# Side-chain changes in a minibinder for tRNA-splicing endonuclease

The target is the tRNA-splicing endonuclease from Thermoprotei.

Target sequence: MQFSGELLGDKIVVFDVNEARAIYDLGFYGKPLGIAKPRSTKDITKPLELSLLEGLFLAEQDILKVSHLGKVMSVQDIESYANSIIAKFKPLYLVYKDLKRRGFIVRSGIKFGADFAIYTLGPGIEHAPFVISVLDGSEKISVNELMSYGRVSHSTRKKLVLAIVNPRLNEIKYIMFKWVKM

Starting binder sequence: MEESFEERLERLFREAFGGLPDPNARVRPYPLPDGSYEVVVEFEDGARLTLETADPDFIEWLRRIFEPLR

In silico complex, binder last:
Amino acid sequence: MQFSGELLGDKIVVFDVNEARAIYDLGFYGKPLGIAKPRSTKDITKPLELSLLEGLFLAEQDILKVSHLGKVMSVQDIESYANSIIAKFKPLYLVYKDLKRRGFIVRSGIKFGADFAIYTLGPGIEHAPFVISVLDGSEKISVNELMSYGRVSHSTRKKLVLAIVNPRLNEIKYIMFKWVKM
Amino acid sequence: MEESFEERLERLFREAFGGLPDPNARVRPYPLPDGSYEVVVEFEDGARLTLETADPDFIEWLRRIFEPLR
């Protein structure tokens, strides 16, 4: 069974509500339009908004067919588009895929000041135990950026994990960032 | 017999990803001409973080995070 999504700006929307529920049930992908906190698949009563990461991931598995202006996009088309509008899409997607391979449910971490929030059981069932910030290990980070990781770790009381990507070798190192007093 | 939430998170992390910044990284400051430092945090597997700072207290803070205390 292959579901259908439409590329709209920086999102991929699944308009068929039955398909939206099925996709959400597969792994808590996306968020229903206008519903802030769905508690279960039954709450998916609106179209589902997928990130470009989620859409590309599902398309690579032949679960989702993505269309734009009436034409089906290949996996390569989706990836090229995402790279053109999201500056660090490639390292984000490498980490996203690796977290999925490890069995995590991966959601946006933006409300925690991070790239991802990861779950083992799911949102609405548990609080996210980890938030992930993705770093390109080939580039320098600023002192301010590193200090912001301390604030995220301290203020949210979640464990911040840094995912350090070597984009040349497609290698990822995960470290747990422990807050310490300066 | 029950582990704390914090202990459970650390166990899950080790099972999924390996140890915390263990083996320990090395924090290597390199002086720059302007009196600041390029600081490289280097892990055993070749992963690294690089940053610049003029503040030696920040370098010591990095060591407390990335090199274990004895």

All structures here are computer models, and every effect on binding is predicted from them rather than measured.

1. The first design makes the change I65P in the binder's second helix, where Ile65 rests against the target's Phe177 and Val180. Predicted affinity decreases sharply, and the starting sequence remains the incumbent. The variant cannot be placed reliably on the target. Proline lacks the amide hydrogen a helix needs, so it probably distorts the backbone while also removing a hydrophobic contact.

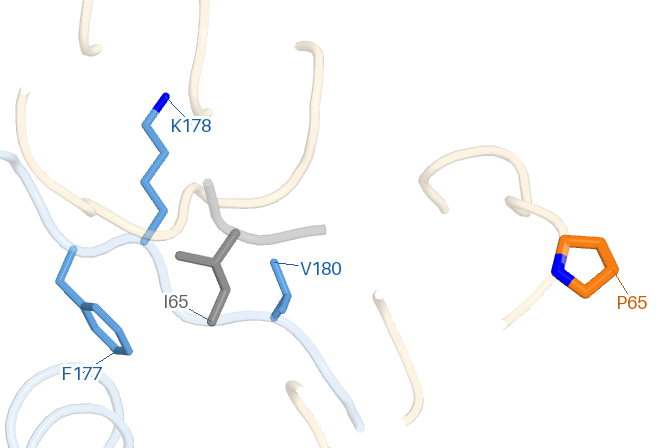
I65P overlaid on the earlier pose near target Phe177 and Val180, with the old side chain gray, the new one orange and target residues blue. The close-ups each come from a single predicted structure, whose polar contacts are dashed; some don't hold up in repeat predictions, and the text doesn't count them.

2. E10R, in the first helix, comes with D45E in a loop. Glu10 forms a salt bridge with target Lys178, and Asp45 with target Lys173. The pair is predicted to improve binding, and both changes carry forward. Arg10 finds no lasting partner and Glu45 only grazes target Glu171 and Lys173, but binder Asp22 now pairs with that lysine. Binder Leu62 and Phe66 also reach target Leu146 and Leu162, respectively. The benefit may come from this resettling, though neither change can be credited alone.

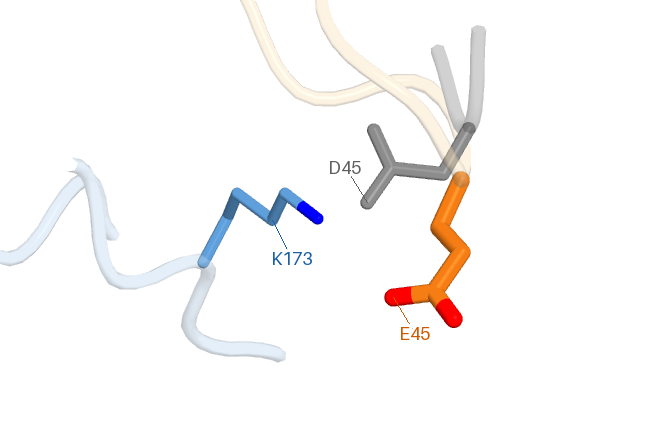
D45E beside target Lys173.

3. Next come R48H and F66S. Arg48, on the third strand, brushes target Gly137 and Ile164, while Phe66, in the second helix, sits among target Leu146, Leu162, Ile175 and Phe177. The design ranks far worse than the incumbent. No dependable pose emerges. Replacing a ring with a small polar group in this hydrophobic patch is the likelier cause, but His48 may contribute.

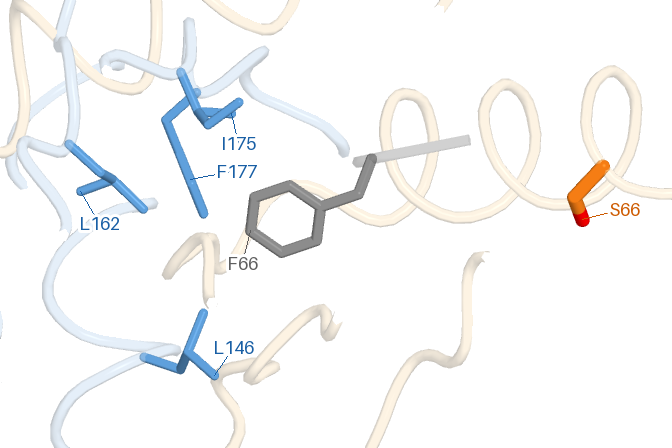
F66S overlaid on the earlier pose, with target Leu146, Leu162, Ile175 and Phe177.

4. L20D replaces a loop leucine that lies against target Met176. Predicted affinity increases greatly, making this the incumbent. Asp20 itself only skims target Tyr174. However, binder Phe13 regains contacts with target Tyr174 and Ile175 that lapsed in design 2, and binder Leu12 meets target Pro129, although the Asp22 salt bridge goes. Aspartate may favor a loop shape that lets the first helix seat more closely.

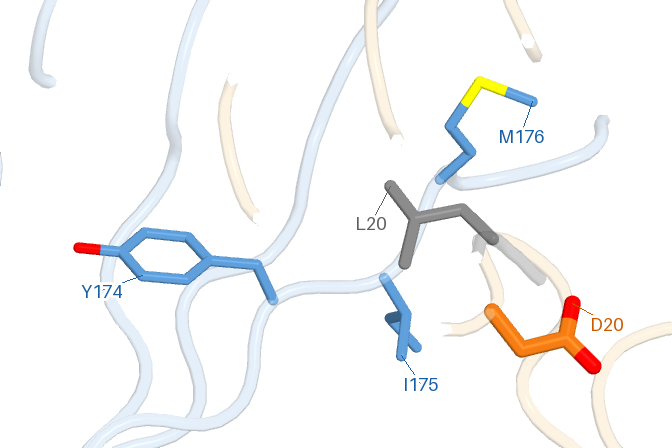
L20D near target Tyr174, Ile175 and Met176.

5. F5E and L9F both fall in the first helix. Phe5 has no persistent target contact, whereas Leu9 touches target Pro129 and Lys159. This design ranks better and becomes the incumbent. Phe9 keeps both neighbors and adds target Phe130 and Met176, while Glu5 stays off the interface. The larger ring plausibly fills the site more fully, though putting a polar residue at position 5 could also help.

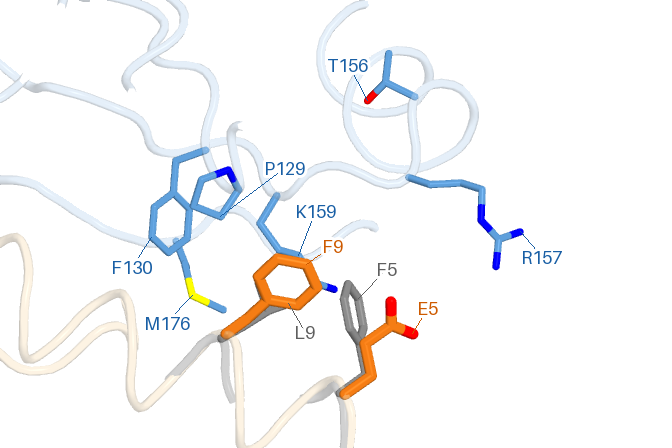
L9F and F5E, with target residues including Pro129, Phe130, Lys159 and Met176.

6. E52A shortens a third-strand glutamate that lies along target Lys140 and forms a salt bridge with it. The change is predicted to impair binding and is dropped. Ala52 makes only a glancing contact with target Val143, and binder Phe58 loses target Met147. The missing charge pair is the simplest explanation.

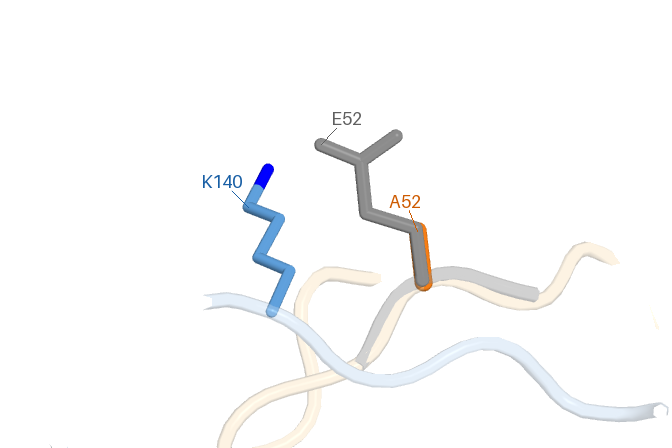
E52A beside target Lys140.

7. F13D and R64Y alter one residue in each helix. Phe13 nestles against target Val161, Tyr174, Ile175 and Met176; Arg64 touches target Val180 and hydrogen-bonds to the backbone of target Lys181. There is a large decrease in predicted affinity. Asp13 touches only target Phe130 and Met176, and Tyr64 keeps the valine contact without the hydrogen bond. Burying a carboxylate among hydrophobic groups is probably costly, although the two effects are not separated.

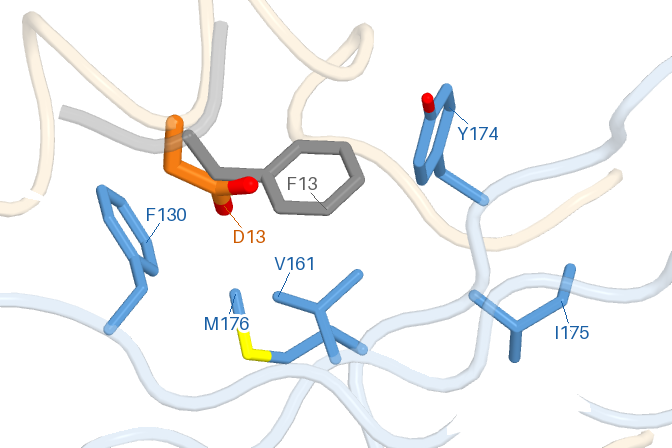
F13D among target Phe130, Val161, Tyr174, Ile175 and Met176.

8. P21M is paired with E44Y. Pro21, in a loop, contacts target Met176 and shares a backbone hydrogen bond with it, while Glu44, on the second strand, just reaches target Lys173. The result ranks far worse. Met21 retains only faint contacts and loses the hydrogen bond, Tyr44 has no steady partner, and the first helix sheds some packing. Proline's rigidity may be what holds this loop in register with the target strand.

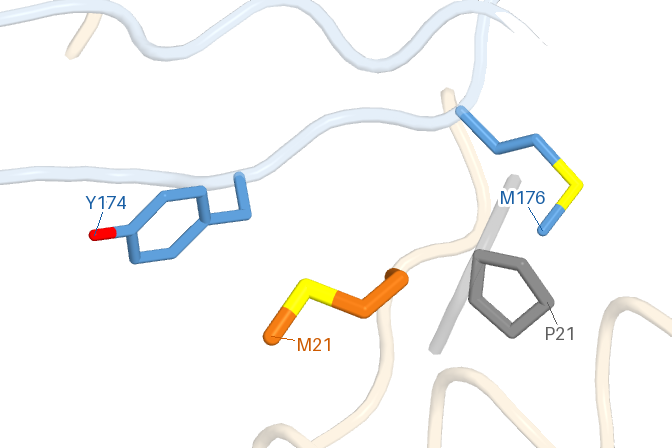
P21M near target Tyr174 and Met176.

9. E44R, made alone, reverses the charge of that same glutamate at the fringe of target Lys173. Predicted affinity is essentially unchanged, and the incumbent stays. Arg44 is just as peripheral, while binder Glu45 gains a salt bridge to the lysine. This tolerance points toward Pro21 as the main loss in design 8, though tyrosine need not behave like arginine.

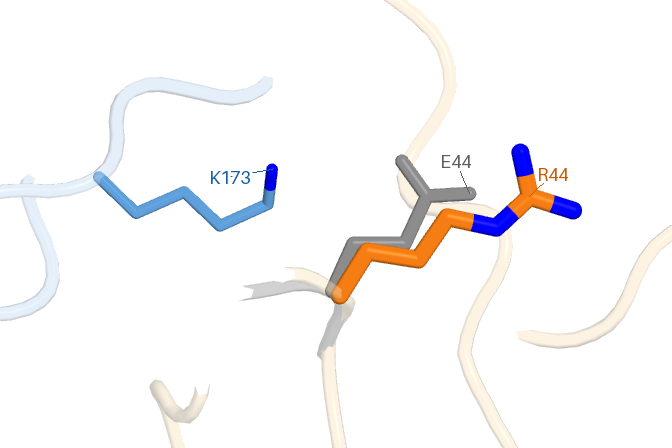
E44R beside target Lys173.

10. F58V trims a second-helix ring that spans target Val143, Leu146, Met147 and Met182. The design ranks about the same and is not adopted. Val58 keeps only target Val143, which binder Leu51 now also touches. The contacts do not explain why losing so much packing costs so little.

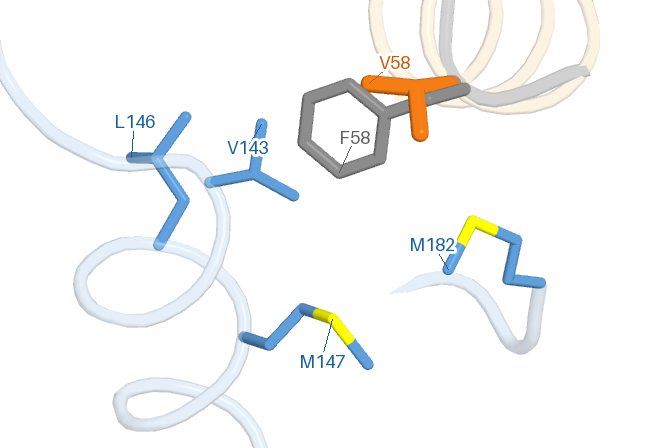
F58V with target Val143, Leu146, Met147 and Met182.

11. L49I accompanies I65Y. Leu49, on the third strand, meets target Leu135 and Ile164, and Ile65 still rests on target Phe177 and Val180. Together they are predicted to impair binding severely. Both new residues keep those neighbors; Ile49 adds target Ile141, and Tyr65 hydrogen-bonds to the backbone of target Lys178. Yet binder Phe9, Pro23 and Trp61 each lose a contact. Tyrosine's bulk or isoleucine's branching may disturb the fit beyond its own site.

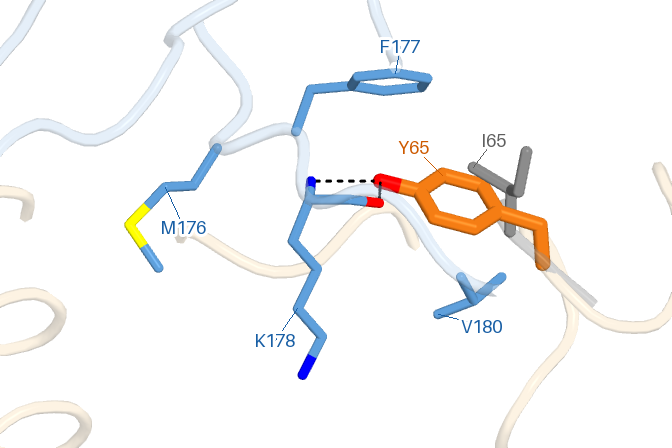
I65Y near target Met176, Phe177, Lys178 and Val180.

12. F13A and W61A exchange two aromatics for alanine. Phe13 occupies the patch around target Val161 and Tyr174. Trp61, in the second helix, contacts target Leu146, Met147, Trp179 and Met182 and hydrogen-bonds to the backbone of target Val180. Predicted affinity decreases steeply. The binder shifts, leaving Ala13 with target Phe130 and Ala61 with target Met182. Methyl groups presumably cannot anchor the helices as the rings do.

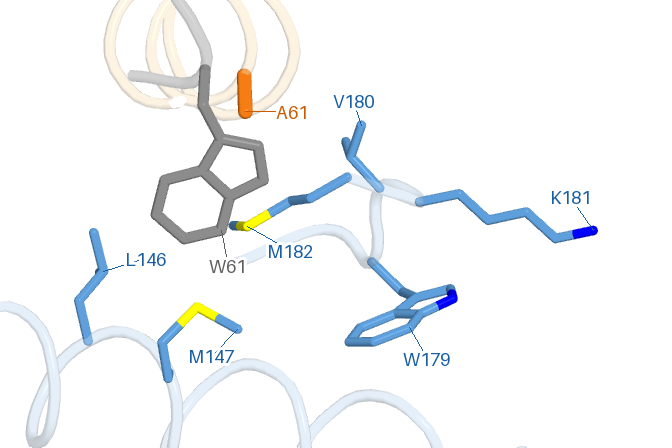
W61A with target residues including Leu146, Met147, Trp179, Val180 and Met182.

13. P23S changes a loop proline that leans on target Ile175. Predicted binding holds about level, so the incumbent stands. Ser23 makes the same contact, suggesting that this position does not depend on the proline ring.

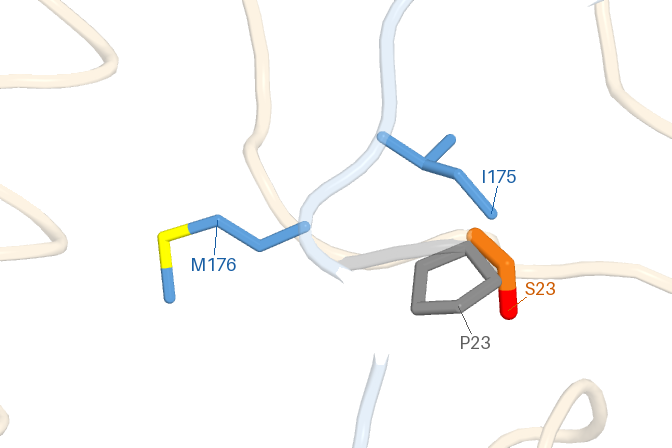
P23S near target Ile175 and Met176.

14. L12E is combined with F13A in the first helix. Leu12 covers target Pro129 and Phe130, while Phe13 covers target Val161 and Tyr174 through Met176. The design ranks far worse. Glu12 makes no sustained contact, and Ala13 again reaches only target Phe130. Every design lacking Phe13 fares badly, which implicates that ring, although it is never changed alone.

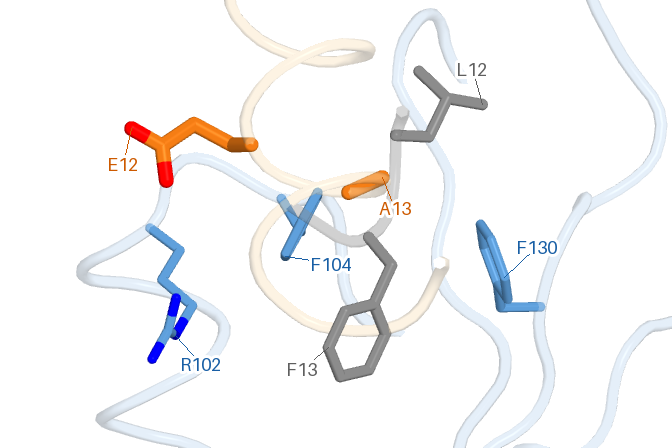
F13A and L12E near target Arg102, Phe104 and Phe130, with the old binder overlaid on the new pose.

15. R10E returns position 10 to glutamate, alongside T50Q on the third strand. In the incumbent, Arg10 grazes target Met176, and Thr50 lies against target Lys140 while sharing a backbone hydrogen bond with target Ile141. The combination is predicted to impair binding greatly. Glu10 recovers its salt bridge to target Lys178, and Gln50 keeps threonine's contacts and adds a hydrogen bond to the backbone of target Gly137. Elsewhere, binder Pro21 loses its backbone hydrogen bond, Glu38 its salt bridge to target Lys140, and Trp61 its contact with target Leu146. These losses may outweigh the new polar contacts.

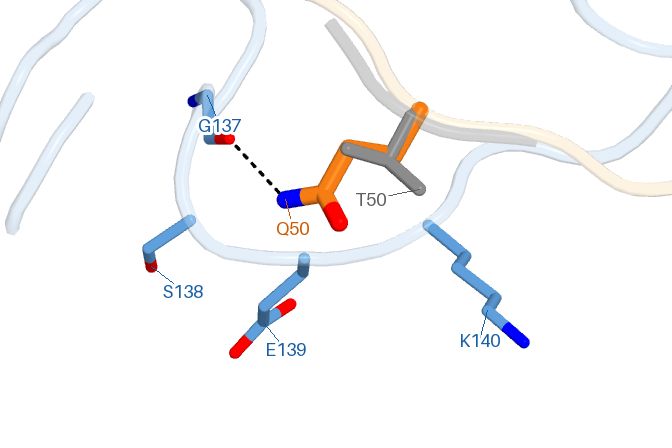
T50Q beside the target loop from Gly137 to Lys140.

16. L12I and E52Q alter the leucine over target Pro129 and Phe130 and the glutamate paired with target Lys140. Predicted affinity decreases. Ile12 retains only target Phe130, and Gln52 is left with fleeting contacts and no salt bridge. Together with design 6, this suggests that the charge at position 52 matters, though the altered branching at position 12 may share the blame.

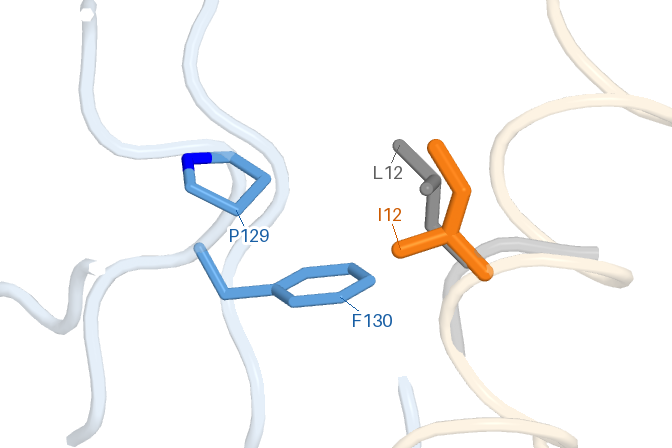
L12I against target Pro129 and Phe130.

The best overall is design 5, which carries F5E, L9F, E10R, L20D and D45E. It ranks far better than the start, and its interface is modelled with confidence.

Final binder sequence: MEESEEERFRRLFREAFGGDPDPNARVRPYPLPDGSYEVVVEFEEGARLTLETADPDFIEWLRRIFEPLR

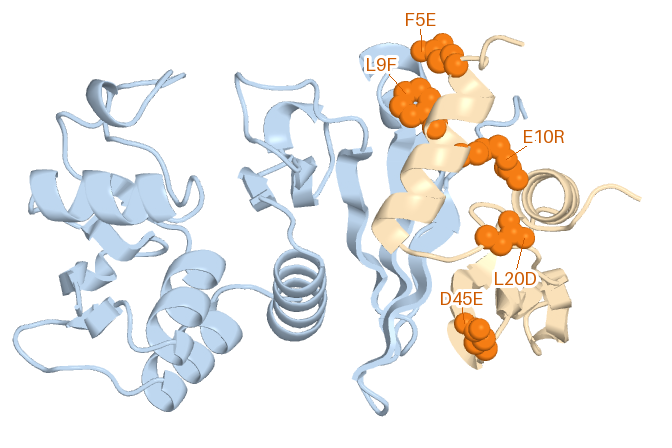
The final complex, with the target pale blue, the binder pale orange and side chains that differ from the start as orange spheres.

The predictions favor a binder that covers this target's hydrophobic surface with closely fitting side chains from both helices. In the first helix, that means aromatics at 9 and 13 and leucine at 12, facing target Pro129, Phe130, Val161 and Tyr174 through Met176. In the second, it means Trp61, Ile65 and Phe66, against target Leu146, Met147 and the stretch from Ile175 to Met182. Much of this evidence comes from paired changes, so individual contributions are uncertain.

Around that core, the models favor an acid at binder position 52 for target Lys140, aspartate over leucine at 20, and proline at 21 with its backbone bond to target Met176. Binder positions 23, 44 and 58 each tolerate the single change tried. The predictions argue against proline in the second helix, small or charged replacements for the core aromatics, and extra polar contacts gained at the expense of existing packing.